Reshaping a minibinder against a lipocalin-like protein

A tyrosine sits among the leucines and valines of this binding site, offering both an aromatic ring and a hydroxyl in greasy surroundings. It belongs to the target, a lipocalin-like domain-containing protein from Gemmatimonadaceae.

The target sequence: MHNDWLLGTWVLLRADPHLDFAPGVRMEFLAGGELRYHVDVGGRDQVIHLIYRIDGDMLHTDNPSAPHSLSVRIEHGAGDAMLLDFSGARAVFIRELGSAPEPPADPHIQ

The starting binder, 93 residues long: MEEIERVAEEAAEELEKRANKGEFDWEKPEDMVEFVREKLGKVMDFDFELIRLGKKMIKIRAVNNEVIVDTYIARFKLFGYLQYAVAVKVKKN

Predicted structure:
């Protein structure tokens, strides 16, 4: 896994409004390329299962249950933030407490 | 109670799949109400109410003397693509 900093759970801090994220969204990146997208629906945690990979500064996602794939620019920002750039529309996620990954073996990923 | 819970969960899963295939119009939520009515009606008769919970969520409440089945449908964007997530709660009336 080339982007060990990404592993763990991230909580939406802020986003440009037209990105239209669900309230309370959390993104959980697992080793092996699984992305769990958590949404609170009527007080129940609903999980959308996606596949992800990192290619340079691009996060590629695919939904195996639908013909949707997307590539967004991703950056590990200051203060351990995950920054997503949807062609100029930006979102900032912060790491959920206690979900930090082990330090990466490849120093250019951190 | 077990049967209606199982049927409600199955209906919610199928509603979600069909919604994500573009088979429902968010501006005509009556079609989703009719879907739920058809699925739940195989088990029990219900009265239905559609409740908007802000811009991104609706609740379809099915009520009779024995049980309340609430189907929550959220619509949002996931990495730029329109997505639905559906959950259901069943409780004794």
């Amino acid at each position: 896994m080339h982007n060990d900093w990404l592993l763990g759970t991230w909580v939406l801090l802020r986003a440009d409004p037209h990105l239209d994220f669900a309230p309370g969204v959390r993104m959980e990146f697992l080793a092996g390329g699984e992305l769990r997208y958590h949404v609170d629906v009527g007080g129940r945690d609903q999980v959308i299962h996606l596949i992800y990979r990192i290619d340079g500064d691009m996060l590629h996602t695919d939904n195996p249950s639908a013909p949707h794939s997307l590539s967004v620019r991703i950056e590990h920002g200051a203060g351990d933030a995950m920054l997503l750039d949807f062609s100029g529309a930006r979102a900032v996620f912060i790491r959920e407490l206690g979900s930090a990954p082990e330090p990466p073996a490849d120093p250019h990923i951190q | 109670m077990e049967e209606i819970e199982r049927v409600a969960e199955e209906a919610a899963e199928e509603l979600e799949k069909r919604a994500n295939k573009g088979e429902f119009d968010w501006e005509k939520p009556e079609d989703m109400v009719e879907f739920v009515r058809e699925k739940l009606g195989k088990v029990m008769d219900f009265d239905f109410e559609l409740i908007r919970l802000g811009k991104k969520m609706i609740k379809i409440r099915a009520v009779n003397n024995e049980v309340i089945v609430d189907t929550y449908i959220a619509r949002f964007k996931l990495f730029g693509y329109l997505q639905y997530a559906v959950a259901v709660k069943v409780k004794k009336n």

The binder met that tyrosine, Tyr37, and its neighbours mainly through its third and fourth strands and the loop between them. All structures and outcomes here were computed, and experiments might show otherwise. Each step made replacements in the best design so far, and only improvements were carried forward.

The first step changed tyrosine 72 to arginine, phenylalanine 76 to tyrosine, phenylalanine 79 to leucine and glycine 80 to asparagine. Tyr72 had touched target Gly42, and Phe76 the patch around target Val39. Phe79 had filled a hydrophobic pocket, with Gly80 at its rim. These replacements were predicted to lower binding sharply. No reliable pose emerged, leaving the culprit unclear.

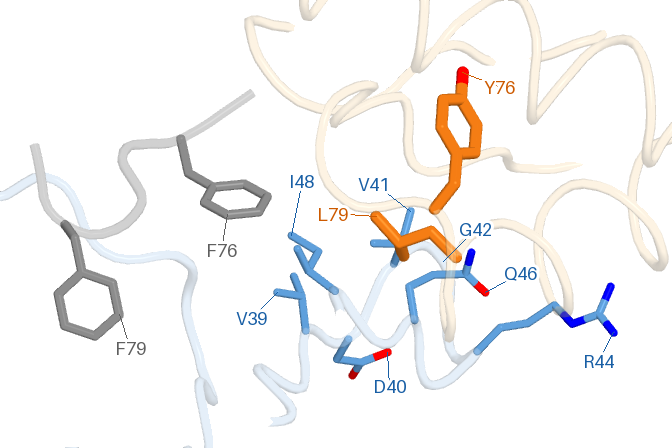
Phenylalanine 79 to leucine and phenylalanine 76 to tyrosine, overlaid on the earlier pose, with old side chains gray, new ones orange and target residues, including Val39 and Ile48, blue. Here and below, any dashes link polar atoms that lie close in one sampled model; some don't hold up in repeat predictions, and the text doesn't count them.

Next came lysine 56 to arginine and lysine 89 to arginine. Lys56 had formed a salt bridge with target Asp20, and Lys89 a hydrogen bond to the target backbone at Gly42. The variant was modelled as a roughly equivalent binder. Both interactions survived, probably because arginine is also long and positive, although contacts with target Phe21 and Arg44 lapsed.

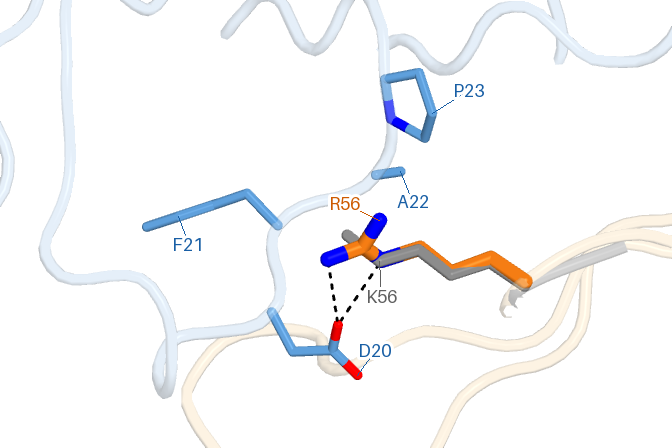
Lysine 56 to arginine, beside target Asp20 and Phe21.

The third step combined tyrosine 72 to glycine, phenylalanine 76 to leucine, leucine 78 to proline and tyrosine 81 to arginine. Between them, the old residues had covered target Gly42, Tyr37, Ile48 and His68, among others. The changes made a far poorer predicted binder. Leu76 held only target Val39, Pro78 only Tyr37 and Arg81 only His68, and several hydrogen bonds vanished. Thinner packing and a proline-disturbed strand may both have contributed.

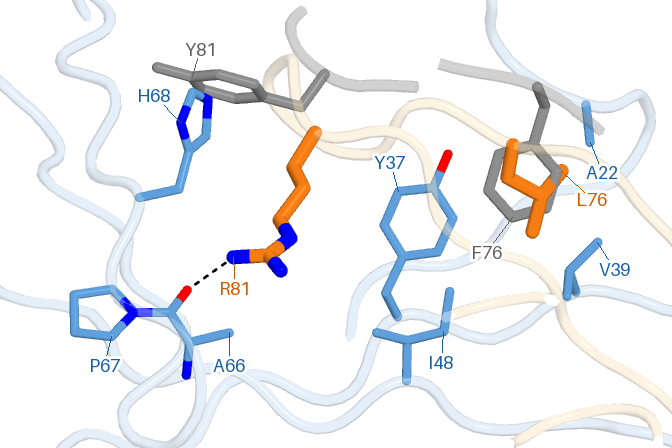
Phenylalanine 76 to leucine and tyrosine 81 to arginine, with target Tyr37, Val39 and His68.

On the binder's first helix, glutamate 9 to arginine reversed a charge that had paired with target Arg44. The prediction was essentially unaltered binding. Arg9 found no lasting partner, suggesting that the salt bridge had been worth little.

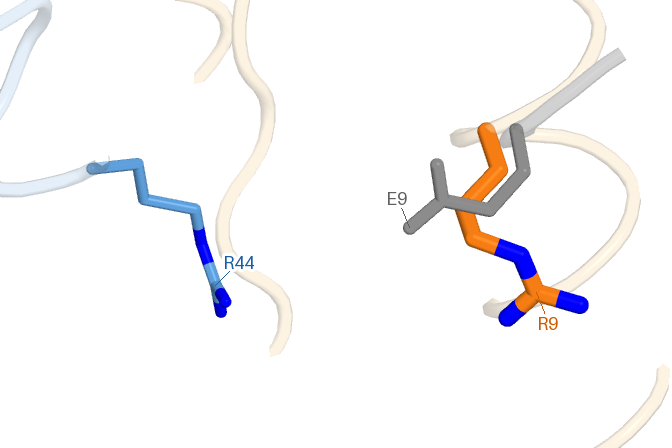
Glutamate 9 to arginine, with target Arg44.

Step five paired lysine 77 to methionine with alanine 85 to leucine. Lys77 had rested against target Leu19 and Asp20, bonding backbone to backbone with the latter, while Ala85 had grazed target Val41 and Gln46. Introducing the pair greatly lowered the expected affinity. The binder could not be placed with confidence, so the cause stayed unknown.

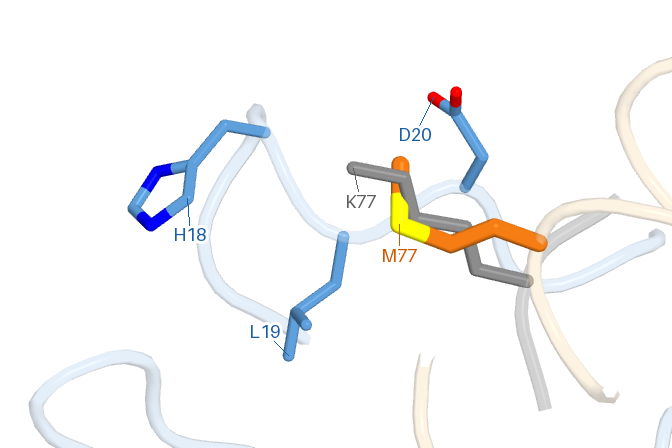
Lysine 77 to methionine, near target His18, Leu19 and Asp20.

Valine 86 to tyrosine altered a fourth-strand residue whose backbone had hydrogen-bonded to target Gln46. With it swapped in, the design ended up a stronger predicted binder and became the best design so far. Tyr86 simply kept that bond. Elsewhere, binder Phe79 gained contact with target Tyr37 while a few other contacts faded, so the benefit may have been indirect.

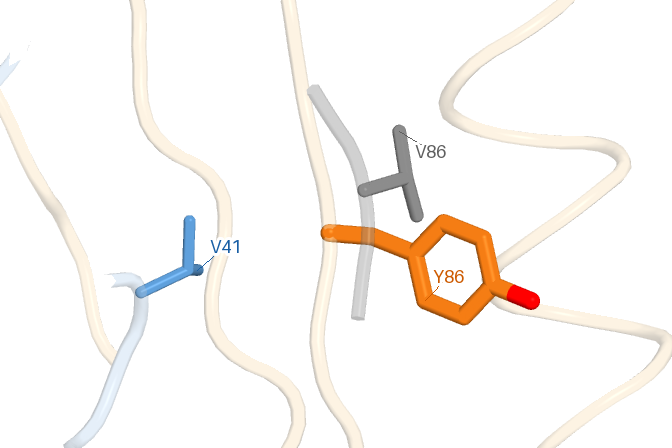
Valine 86 to tyrosine, with target Val41.

That design then received phenylalanine 76 to valine, alanine 85 to glutamate, tyrosine 86 to phenylalanine and alanine 87 to glutamate. Phe76 had spanned target Ala22, Tyr37, Val39 and Ile48, the alanines had lain by target Val41, and Tyr86 had bonded to Gln46. The set was predicted to reduce binding severely, and gave no dependable pose. Losing a ring and placing charges beside a valine were both plausible causes.

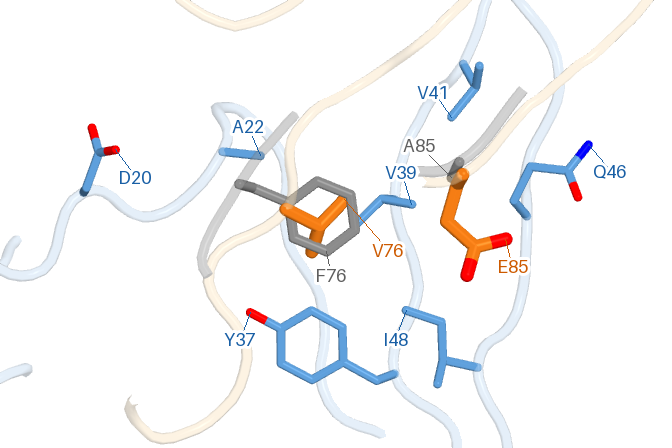
Phenylalanine 76 to valine and alanine 85 to glutamate, with target Tyr37, Val39 and Val41.

Step eight was valine 88 to proline, where the binder's backbone had hydrogen-bonded to target Arg44. Set against the best design so far, this was a much weaker binder in the model. The bond persisted, presumably through the carbonyl, since proline has no amide hydrogen. Binder Phe79 lost target Tyr37, but the local contacts did not explain so large a drop.

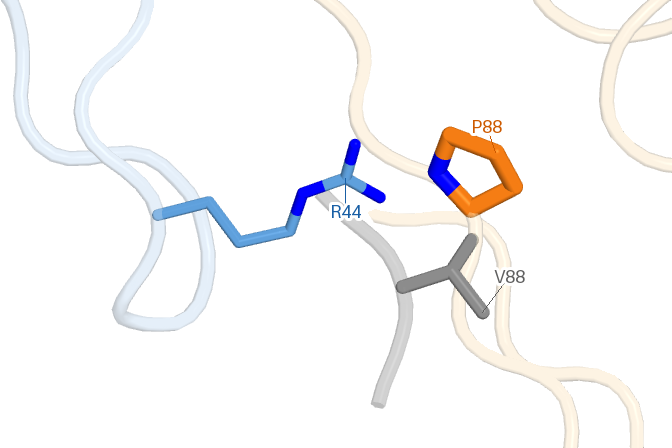
Valine 88 to proline, beside target Arg44.

Glutamine 83 to histidine changed a fourth-strand residue that had leaned on target Ile48. It left the design a comparable predicted binder and was not kept. Histidine touched the same isoleucine, which apparently accepted either medium-sized polar neighbour.

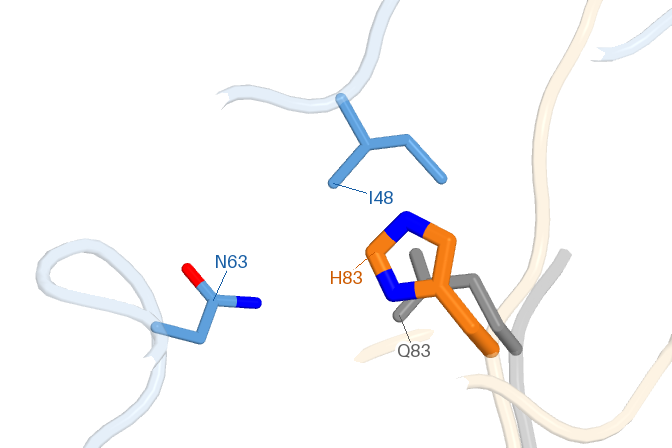
Glutamine 83 to histidine, with target Ile48 and Asn63.

The tenth step joined leucine 78 to isoleucine with lysine 89 to alanine. Leu78 had nestled against target Tyr37, Ile48 and Leu50, and Lys89 had reached target Gly42 and Arg44. The computed result was impaired binding. Ile78 missed Leu50, Ala89 lost the hydrogen bond to Gly42, and binder Phe79 slipped off Tyr37. Either the altered branching or the shortened side chain could have been responsible.

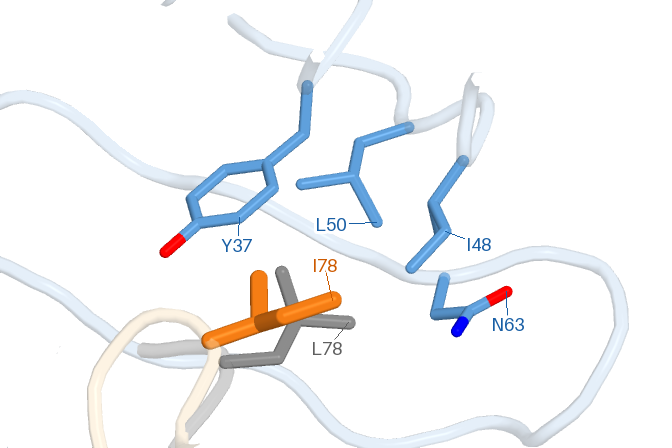
Leucine 78 to isoleucine, among target Tyr37, Ile48 and Leu50.

Alanine 74 to tryptophan came together with tyrosine 86 to histidine. Ala74 had touched target Val41, and the Tyr86 backbone target Gln46. Introducing them cut the predicted affinity steeply. Tryptophan may have been too bulky, but without a trustworthy pose that remained a guess.

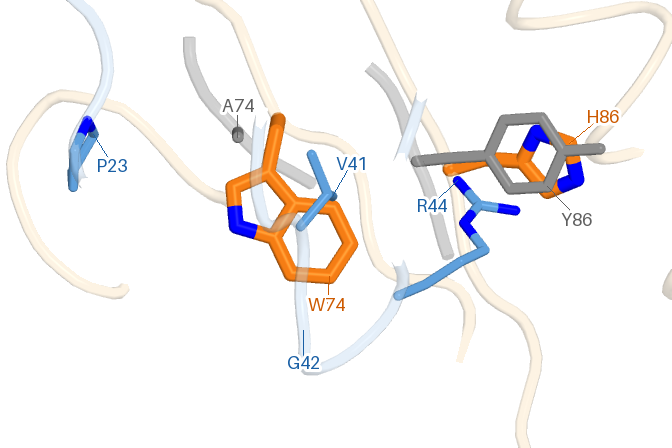
Alanine 74 to tryptophan and tyrosine 86 to histidine, with target Pro23, Val41 and Arg44.

Step twelve, leucine 78 to phenylalanine, returned to the residue facing target Tyr37, Ile48 and Leu50. With the ring in place, the design ended up a far weaker modelled binder. Phe78 kept those partners, yet binder Phe79 again lost Tyr37. The patch seemed to need a particular shape as well as a greasy side chain.

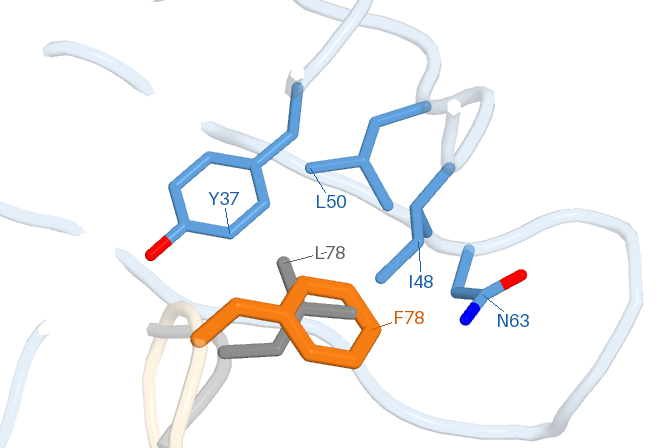
Leucine 78 to phenylalanine, among target Tyr37, Ile48 and Leu50.

The following step made alanine 74 to leucine, glutamine 83 to histidine, tyrosine 86 back to valine and valine 88 to proline. The old residues had contacted target Val41, Ile48, Gln46 and Arg44, respectively. Together the replacements were predicted to raise binding, and all were carried forward. Leu74 reached target Val39 as well as Val41, binder Tyr72 gained Val41, and binder Glu9 regained its salt bridge. Fuller coverage of the valines was a plausible reason, though no replacement could be credited separately. Notably, the proline that had been so costly alone was accommodated in this company.

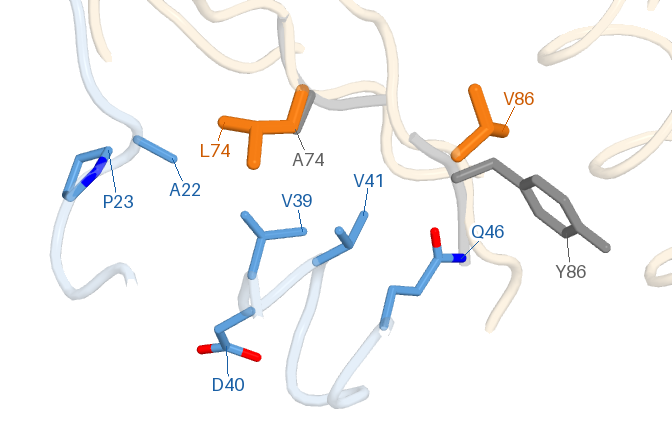
Alanine 74 to leucine and tyrosine 86 to valine, with target Val39, Val41 and Gln46.

On this new background came tyrosine 72 to threonine, leucine 74 to phenylalanine, lysine 77 to aspartate and tyrosine 81 to phenylalanine. Tyr72 and Leu74 had covered the target's valines, Lys77 had met target Asp20, and Tyr81 had hydrogen-bonded to the target backbone at Ser69. The variant was a much weaker predicted binder, with no settled pose. Repulsion between aspartates, poorer packing or the missing Tyr81 hydroxyl might each have mattered.

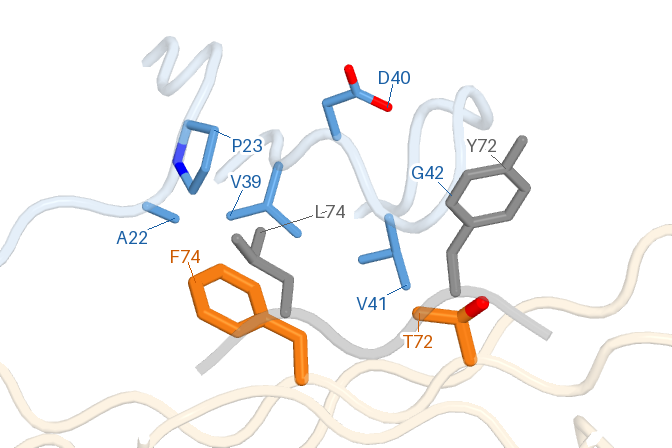
Leucine 74 to phenylalanine and tyrosine 72 to threonine, with target Val39, Val41 and Gly42.

Lysine 56 to methionine took the charge off the loop residue paired with target Asp20. Relative to the best design so far, it made an equivalent binder in the model. Met56 lay against target Asp20 and Phe21 while binder Lys55 took over the salt bridge, which probably compensated.

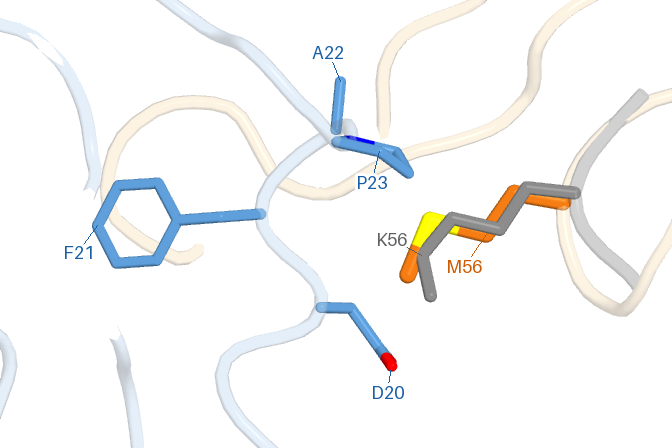
Lysine 56 to methionine, beside target Asp20 and Phe21.

Step sixteen combined phenylalanine 79 to glutamate with proline 88 to lysine. Phe79 had occupied the target pocket lined by Met27, Leu35, Tyr37, Leu50, Thr61, Leu70 and Phe86, and Pro88 had bonded to target Arg44. The model returned heavily impaired binding. Glu79 hydrogen-bonded to Tyr37 and Thr61 but lost Met27, Leu35 and Leu50, while Lys88 brought a positive charge close to Arg44. Charge burial and repulsion likely outweighed the new bonds.

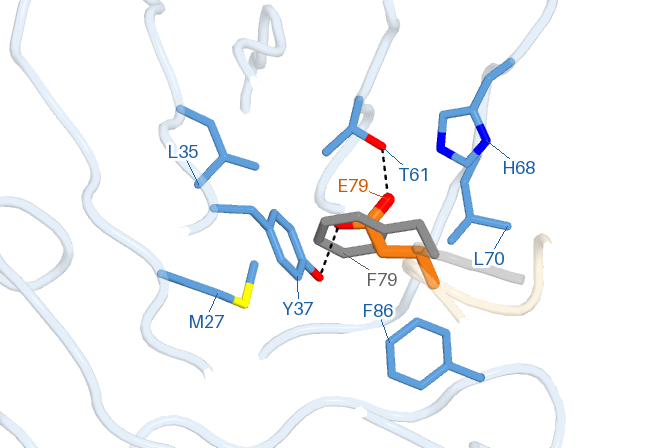
Phenylalanine 79 to glutamate, with target Met27, Tyr37, Thr61 and Phe86.

Then came lysine 77 to threonine, leucine 78 to isoleucine, phenylalanine 79 to serine and alanine 87 to threonine. On the target, the old residues had contacted Asp20, the Ile48 patch, the pocket and Val41, respectively. Introducing these lowered the computed affinity drastically. Ser79 bonded to target Thr61 and touched Leu70, and both new threonines made hydrogen bonds too. Polar contacts apparently could not make up for a largely vacated pocket.

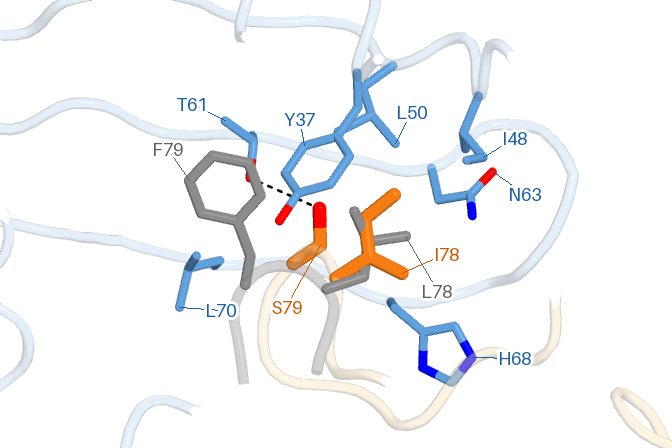
Phenylalanine 79 to serine and leucine 78 to isoleucine, with target Tyr37, Thr61 and Leu70.

Isoleucine 60 to valine and threonine 71 to isoleucine changed residues on the second and third strands that had made no lasting target contact. With both swapped in, the design ended up a stronger predicted binder, and they were kept. Neither new residue engaged the target, though binder Pro88 now rested against target Arg44. The contacts offered little explanation; perhaps the pair steadied the binder's own sheet.

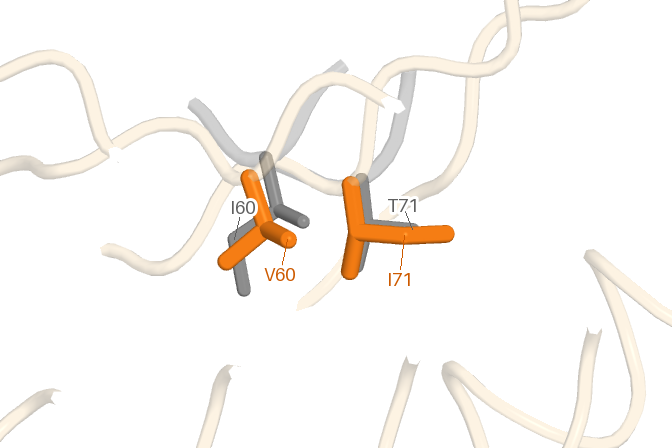
Isoleucine 60 to valine and threonine 71 to isoleucine, with no target residue near enough to draw.

That variant was the best design overall: MEEIERVAEEAAEELEKRANKGEFDWEKPEDMVEFVREKLGKVMDFDFELIRLGKKMIKVRAVNNEVIVDIYILRFKLFGYLHYAVAPKVKKN

It differed from the start by Val60, Ile71, Leu74, His83 and Pro88, and was predicted to bind far better, through a confidently modelled interface.

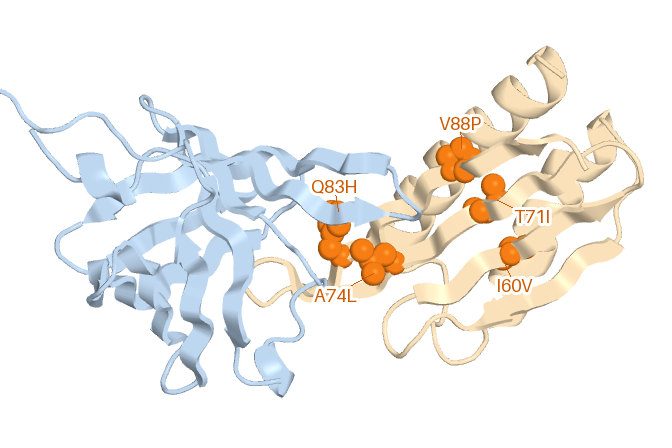
The final complex, with the target pale blue, the binder pale orange and side chains that differ from the start as orange spheres.

Taken together, the predictions favored a hydrophobic core on the binder: phenylalanine at 79 filling the pocket and touching target Tyr37, leucine at 78 against target Ile48 and Leu50, and phenylalanine at 76 across target Tyr37 and Val39. Around it, they favored leucine at 74 and tyrosine at 72 over target Val41, and tyrosine at 81 by target His68 and Ser69. Of these positions, only 78 was tested alone. Backbone hydrogen bonds from binder positions 77 and 86 flanked the core, while the charges at 9 and 56 were replaceable.

The predictions argued against a ring at 78 and, on the evidence of combined replacements, against polar residues at 79, smaller ones at 76, aromatic bulk at 74, acids beside target Val41, and like charges near target Asp20 or Arg44. Above all, they preferred well-fitted nonpolar side chains to extra hydrogen bonds.